How does a binder grip a surface where small hydrophobic side chains lie among charged ones? This site on a tautomerase from Actinomycetes posed that problem: alanines, a proline and a methionine offered nonpolar surface, while nearby glutamates and arginines needed water or polar partners.

Target sequence: MPFVRITLSSDRPEPMRAAVAEGVRSALVSAIGVPPDDRFLIVDAQPATAFHVDRHFLDGDRRDPVVVEITLTHGRTRDMKLALYQTIVANLSEVGVRPDDVLIMLHETGREDWSLGGGKTQLLDEDLIRKHGWSPPEA

Starting minibinder, 71 residues: MSPEELAQYRRDAVQMLEDARAFLEEEKAEGHTPAQIRKAGHLYFDWFLFTRGVDDPELDAANEALLDEFD

Structure prediction before any mutation:
Amino acid sequence: MPFVRITLSSDRPEPMRAAVAEGVRSALVSAIGVPPDDRFLIVDAQPATAFHVDRHFLDGDRRDPVVVEITLTHGRTRDMKLALYQTIVANLSEVGVRPDDVLIMLHETGREDWSLGGGKTQLLDEDLIRKHGWSPPEA
Amino acid sequence: MSPEELAQYRRDAVQMLEDARAFLEEEKAEGHTPAQIRKAGHLYFDWFLFTRGVDDPELDAANEALLDEFD
């Protein structure tokens, strides 16, 4: 049940921004087993002038950044995370987003760190965990 | 869906197809390959359906017919 924020330039056409969002969403499904019906994603289109990203950091070339912030509960392996980053970049590259423009940050949390409405902690509710097939808490 | 929500969805679907055509024509004019254009279109259509939580076989057929124009 990840929460995703994608920040990118409003100069990119809306259909391209939508294609980027779908590329990220489908990567979560294929690479780390997110349920296909999960809908917790914000597409944040900002003026190009709002982006202050070091263009050449680590010998890259960031011309039109796409920043992908993903918050999820812990429990995925390093290999699953690597596969996720690579799948996101591949999906976005297929529609013309340069690999160097894709910046990904992963924020891992405990289940107690989520309130998904009503001030409740749904990710700690055993009946909801079973109903929705979420990964069991780590032992 | 309420009748009002269904009417809005139908208008949104028509608008989405018009926007998709304009977008895909722009991608072609910018020199993207047919494969890139088809992928971008599929992602855009999939996002439209996903965000609305609907299964629409008639729209799927219209979407595919539009993409075939760019082969």

Every structure here was predicted, and every verdict on binding was computed from the modelled interface, not measured. A script chose the mutations, always in the binder, and each design was built on and compared with the best design so far.

## Design 1

The first design combined p.Glu26Asp and p.Gly53Glu. Glu26, in helix 1, had no stable target contact, while Gly53, in a loop, grazed target Arg39. Predicted affinity rose, and both mutations were kept. Asp26 still had no partner, but Glu53 lay against Arg39 and formed a salt bridge, which probably outweighed losing binder Thr51's backbone hydrogen bond to that arginine.

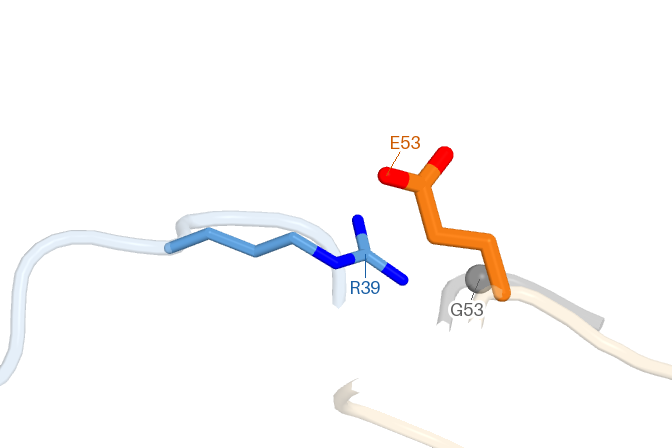
Here p.Gly53Glu appears beside target Arg39, with the old residue gray, the new one orange and the target blue. These views use one predicted model apiece and draw its polar contacts as dashes; some don't hold up in repeat predictions, and the text doesn't count them.

## Design 2

Next came p.Glu27Phe and p.Tyr44Val. Glu27 had brushed target Met16 and Val95, while Tyr44, in helix 2, rested on target Pro15 and Ala18. The design underperformed badly in silico. No reliable pose emerged; perhaps valine was too short to replace the ring.

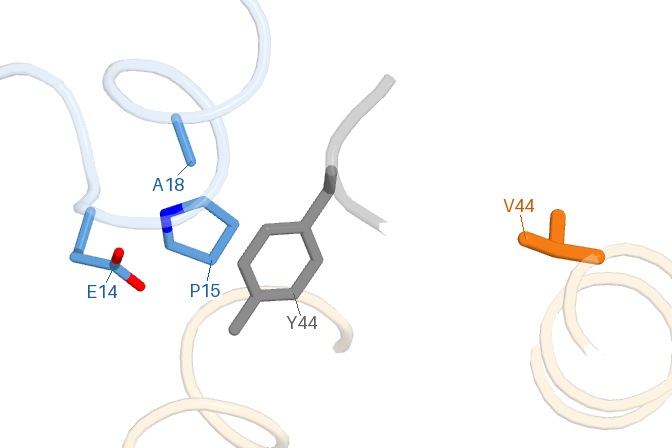
The p.Tyr44Val variant is overlaid on the earlier pose near target Glu14, Pro15 and Ala18.

## Design 3

In helix 2, p.Leu43Phe changed a contact with target Ala19, Glu22 and Gly23, and p.Phe50Arg replaced a ring lying against target Arg25 and Arg39. Predicted affinity fell sharply. The binder's placement became uncertain, plausibly through crowding at position 43 or repulsion between arginines.

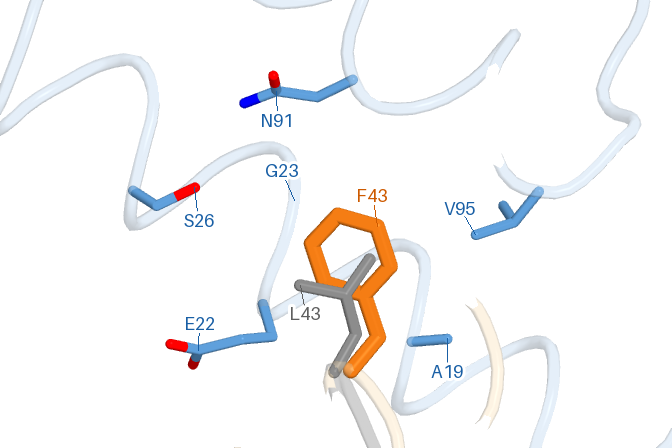
Laid onto the earlier pose, p.Leu43Phe appears with target Ala19, Glu22 and Gly23.

## Design 4

The pair p.Tyr44Gln and p.Glu53Gln replaced the ring on target Pro15 and Ala18 and the acid paired with target Arg39. It was computed to be strongly unfavorable. No convincing complex formed, possibly because glutamine supplied neither an aromatic face nor a charge.

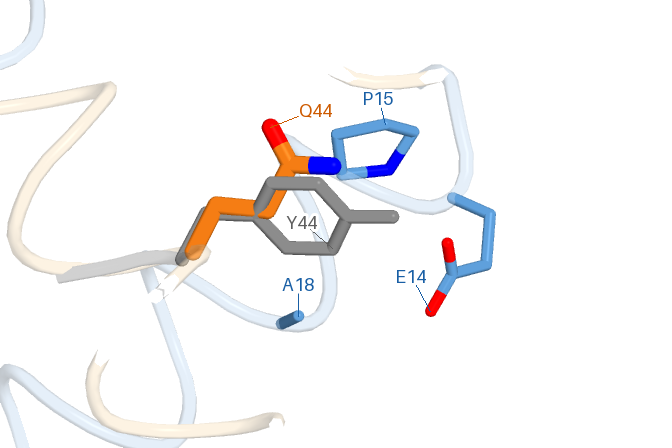
Target Glu14, Pro15 and Ala18 accompany p.Tyr44Gln, overlaid on the earlier pose.

## Design 5

Here p.Phe23Trp enlarged a helix 1 ring touching target Pro15 and Met16, while p.Leu43Gln altered the contact with target Ala19, Glu22 and Gly23. Predicted affinity fell steeply, leaving no dependable pose. Burying a polar amide may have been costly, though neither mutation was tested alone.

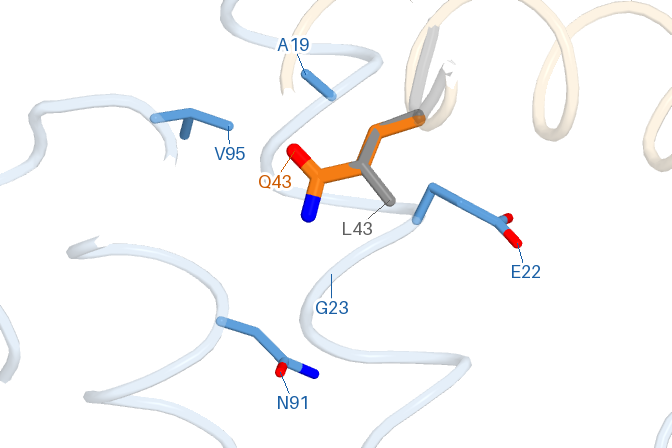
The p.Leu43Gln variant is superimposed on the earlier pose beside target Ala19, Glu22 and Gly23.

## Design 6

This design carried p.Asp46Arg and p.Trp47Asn, both in helix 2. Asp46 had sat against the like-charged target Glu22, and Trp47 had covered target Ala18, Ala21, Glu22 and Leu41. It greatly underperformed in silico and could not be placed reliably. Losing the broad indole probably outweighed any new charge attraction.

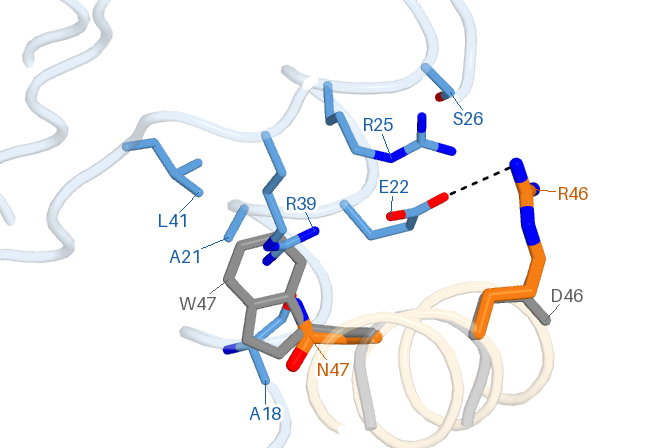
Both p.Trp47Asn and p.Asp46Arg appear with target Ala18, Ala21, Glu22 and Leu41.

## Design 7

With p.Trp47Phe and p.Glu53Asp, the ring over target Ala18, Ala21, Glu22 and Leu41 shrank, as did the acid at target Arg39. Predicted affinity fell markedly. Both residues kept their partners, so the contacts explained little, although binder Asp19 now approached the like-charged target Glu14.

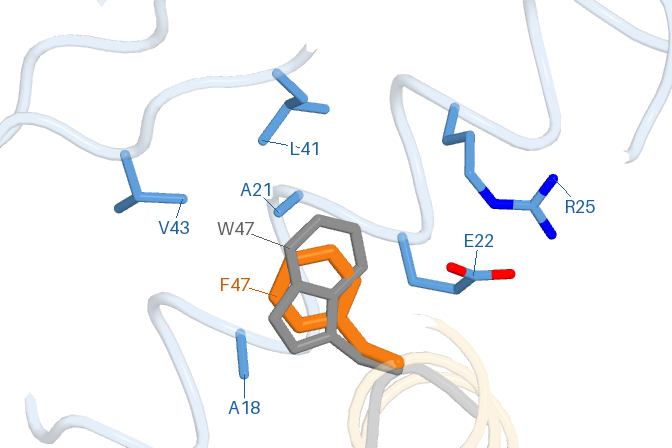
Target Ala18, Ala21, Glu22 and Leu41 are drawn around p.Trp47Phe.

## Design 8

The mutation p.Phe23Leu removed the ring on target Pro15 and Met16, and p.Lys39Pro replaced a lysine that touched target Val95 and salt-bridged target Glu94. Together they were computed to be highly unfavorable. No clear binding mode remained; proline cannot keep that bridge and may have distorted helix 2.

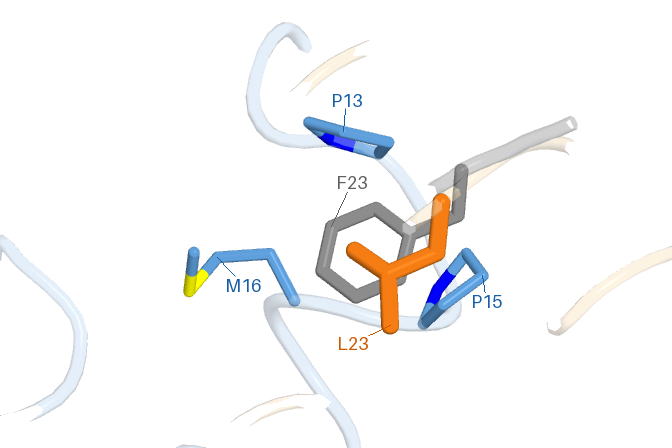
Overlaid on the earlier pose, p.Phe23Leu appears near target Pro13, Pro15 and Met16.

## Design 9

Here p.Asp46Asn neutralized the acid beside target Glu22, and p.Phe50Ile replaced the ring against target Arg25 and Arg39. The design underperformed in silico. Asn46 hydrogen-bonded to Glu22, but Ile50 and Glu53 no longer packed against Arg39, a likely cost, although Ile50's backbone hydrogen bond survived. Binder Lys39 also lost its salt bridge and its contact with target Val95, which binder Phe23 and Glu27 now touched.

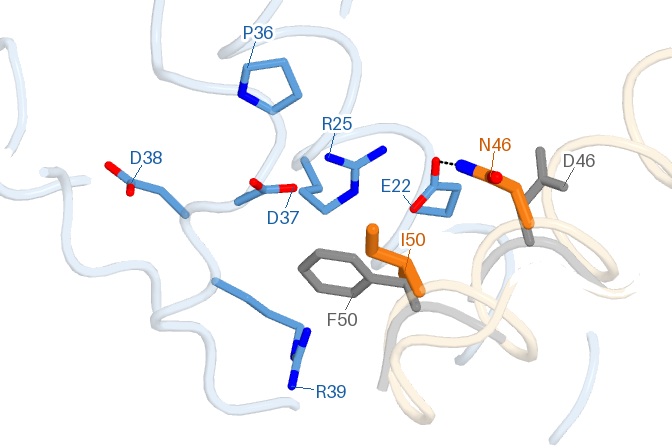
Target Glu22, Arg25 and Arg39 are shown with p.Phe50Ile and p.Asp46Asn.

## Design 10

This design paired p.Phe23Trp, at target Pro15 and Met16, with p.Asp46Asn, at target Glu22. It outperformed the best design so far in silico, and both mutations were carried forward. Trp23 additionally reached target Pro13, and Asn46 touched Glu22 without repulsion. Either might have offset binder Lys39 losing its salt bridge and Val95 contact, and binder Asp19 nearing target Glu14.

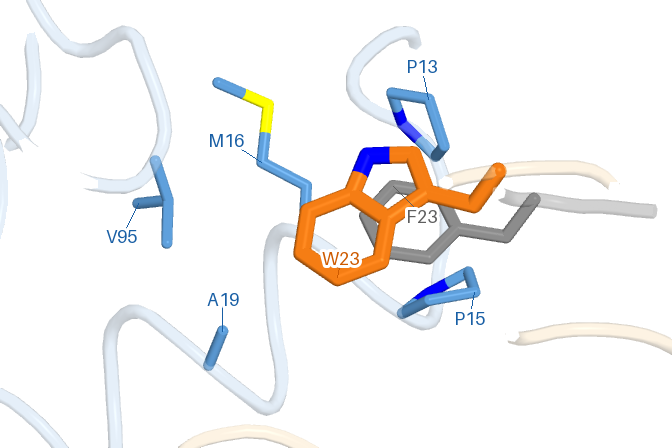
The mutation p.Phe23Trp appears beside target Pro13, Pro15 and Met16.

## Design 11

Next were p.Arg52Lys and p.Glu53Gln. Arg52 had no lasting target contact, whereas Glu53 leaned on target Arg39. Predicted affinity fell a long way, and the pose became unreliable. Removing the negative charge near Arg39 was one plausible cause.

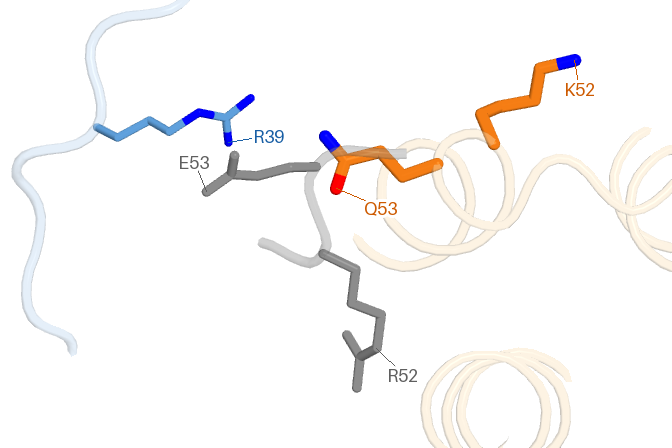
Both p.Glu53Gln and p.Arg52Lys are laid onto the earlier pose near target Arg39.

## Design 12

The mutation p.Trp23Tyr altered the ring on target Pro13, Pro15 and Met16, while p.Tyr44Ser removed one that covered target Pro15 and Ala18 and hydrogen-bonded to Glu14. This severely underperformed in silico. No trustworthy pose resulted, perhaps because both side chains around Pro15 had shrunk.

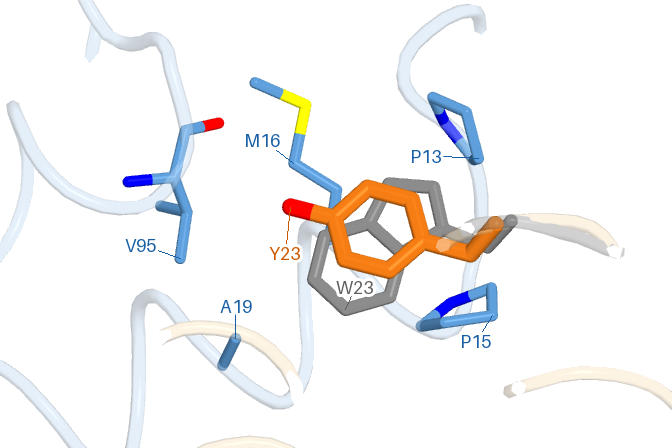
Target Pro13, Pro15 and Met16 accompany p.Trp23Tyr, superimposed on the earlier pose.

## Design 13

Here p.Tyr44Met changed the partner of target Glu14, Pro15 and Ala18, and p.Trp47Tyr that of target Ala18, Ala21, Glu22 and Leu41. The combination was computed to be very unfavorable. Met44 lacked the Glu14 hydrogen bond and Tyr47 missed Leu41, losses that apparently outweighed binder Lys39's restored salt bridge.

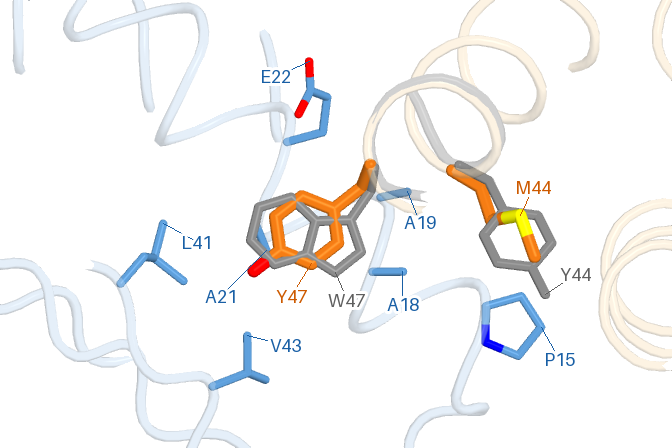
Target Pro15, Ala18, Ala21 and Leu41 are drawn with p.Trp47Tyr and p.Tyr44Met.

## Design 14

The mutations p.Glu27Asp and p.Ala40Ile changed residues that skimmed target Val95, with Ala40 also grazing target Ala19 and Glu94. Predicted affinity fell heavily. The binder found no settled placement; isoleucine may have been too bulky for that spot on helix 2.

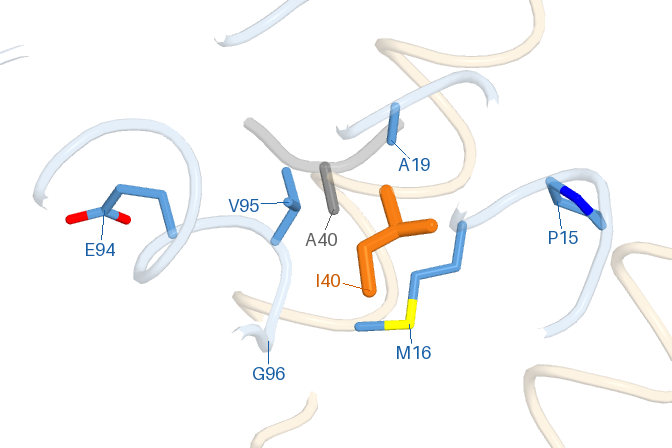
The mutation p.Ala40Ile appears with target Ala19, Glu94 and Val95.

## Design 15

With p.Phe50Tyr, the ring against target Arg25 and Arg39 acquired a hydroxyl, while p.Glu53Leu replaced the acid touching Arg39. The design underperformed by a wide margin in silico. Yet Tyr50 added hydrogen bonds to target Arg39 and the Asp38 backbone, and Leu53 still touched Arg39. Contacts alone did not explain this; lost charge or hydroxyl desolvation might.

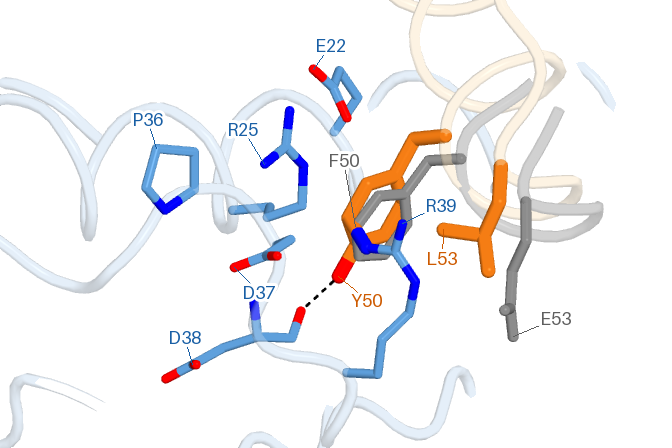
Both p.Phe50Tyr and p.Glu53Leu appear beside target Arg25, Asp38 and Arg39.

## Design 16

Here p.Trp23Phe reverted the residue on target Pro13, Pro15 and Met16, and p.His42Arg changed a helix 2 position without stable target contacts. Predicted affinity rose, and both were retained. Phe23 gave up Pro13 and Arg42 found no partner, but binder Lys39 regained its Glu94 salt bridge and Val95 contact. Target Glu14 lost both its hydrogen bond with binder Tyr44 and its proximity to binder Asp19. Better electrostatics may have helped, though neither mutation could be credited alone.

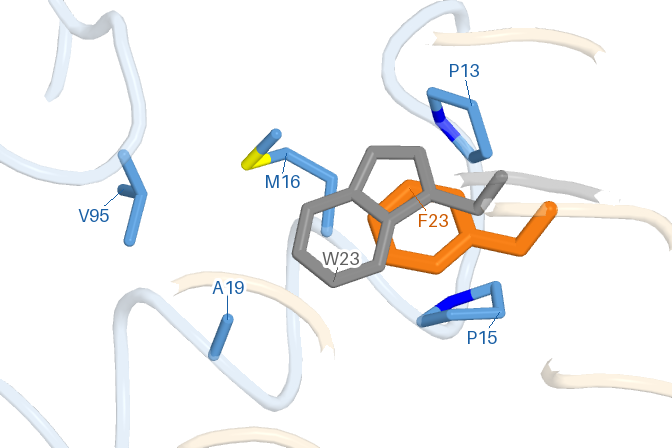
Target Pro13, Pro15 and Met16 are shown around p.Trp23Phe.

## Design 17

The mutation p.Ala7Glu changed a helix 1 residue with no regular target partner, and p.Glu53Asp shortened the acid bridging to target Arg39. Predicted affinity was essentially unchanged, and neither was kept. Glu7 stayed unengaged and Asp53 preserved the bridge. This suggested that p.Trp47Phe had driven the loss in design 7, albeit on a different background.

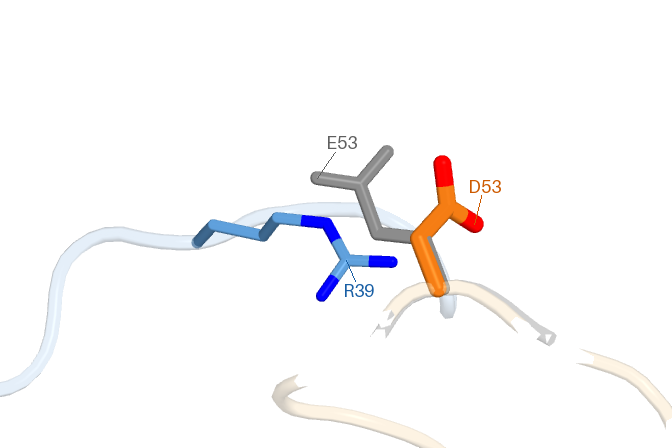
The mutation p.Glu53Asp appears beside target Arg39.

## Design 18

Next, p.Lys39Gly and p.Glu53Gln replaced the salt-bridge partners of target Glu94 and Arg39; the lysine had also touched target Val95. The pair was computed to be strongly unfavorable. Gly39 merely brushed Val95, and Gln53 met Arg39 without charge pairing. Losing both bridges probably mattered, and glycine may also have loosened the helix.

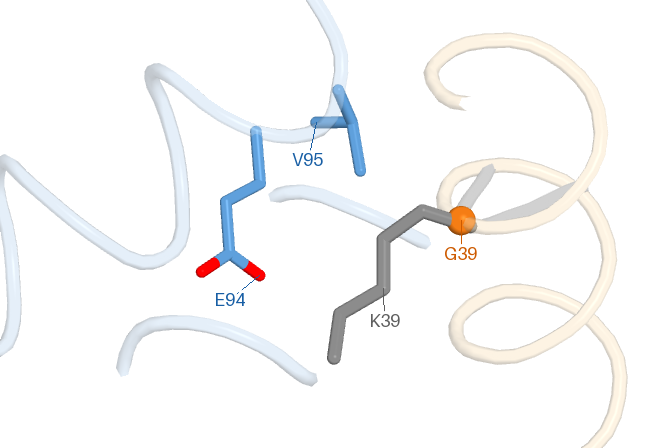
Target Glu94 and Val95 are drawn with p.Lys39Gly.

## Design 19

Here p.Tyr44Phe trimmed the residue on target Pro15 and Ala18, while p.Trp47Val replaced the indole over target Ala18, Ala21, Glu22 and Leu41. Predicted affinity fell drastically. No credible pose remained, most likely because valine could not span that patch.

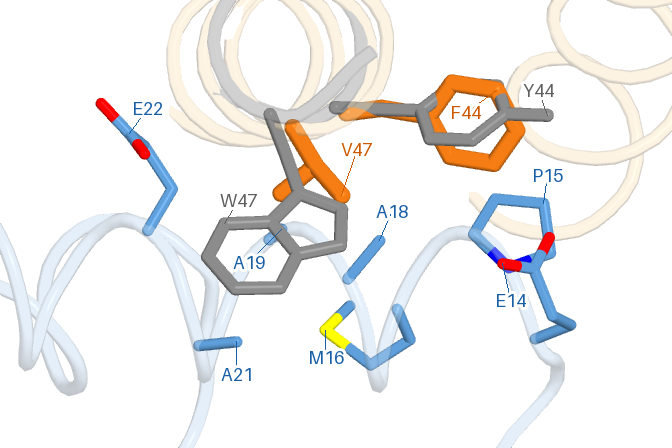
Both p.Trp47Val and p.Tyr44Phe are overlaid on the earlier pose near target Pro15, Ala18, Ala21 and Glu22.

## What the predictions favored

Design 16 was the best overall, far outperforming the start in silico with a confidently modelled interface. It carried p.Glu26Asp, p.His42Arg, p.Asp46Asn and p.Gly53Glu.

Final sequence: MSPEELAQYRRDAVQMLEDARAFLEDEKAEGHTPAQIRKAGRLYFNWFLFTREVDDPELDAANEALLDEFD

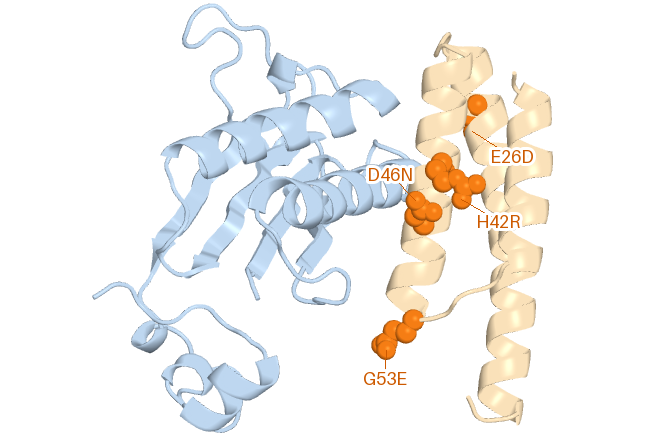
The final complex shows the target in pale blue and the binder in pale orange, with side chains that differ from the start as orange spheres.

Because mutations came in pairs, the preferences at single positions remained inferences. The predictions favored a hydrophobic binder face, mostly on helix 2: Trp47 reaching from target Ala18 to Leu41, Tyr44 on target Pro15 and Ala18, Leu43 on target Ala19, and Phe50 against target Arg25 and Arg39. From helix 1, phenylalanine or tryptophan at position 23 covered target Pro15 and Met16.

Around that face, they favored matched charges: binder Lys39 for target Glu94, either acid at position 53 for target Arg39, and neutral Asn46 beside target Glu22. They disfavored designs that shrank the aromatic residues, put bulk at position 40, made position 43 aromatic or polar, placed proline or glycine at binder position 39, or removed the charge at position 53.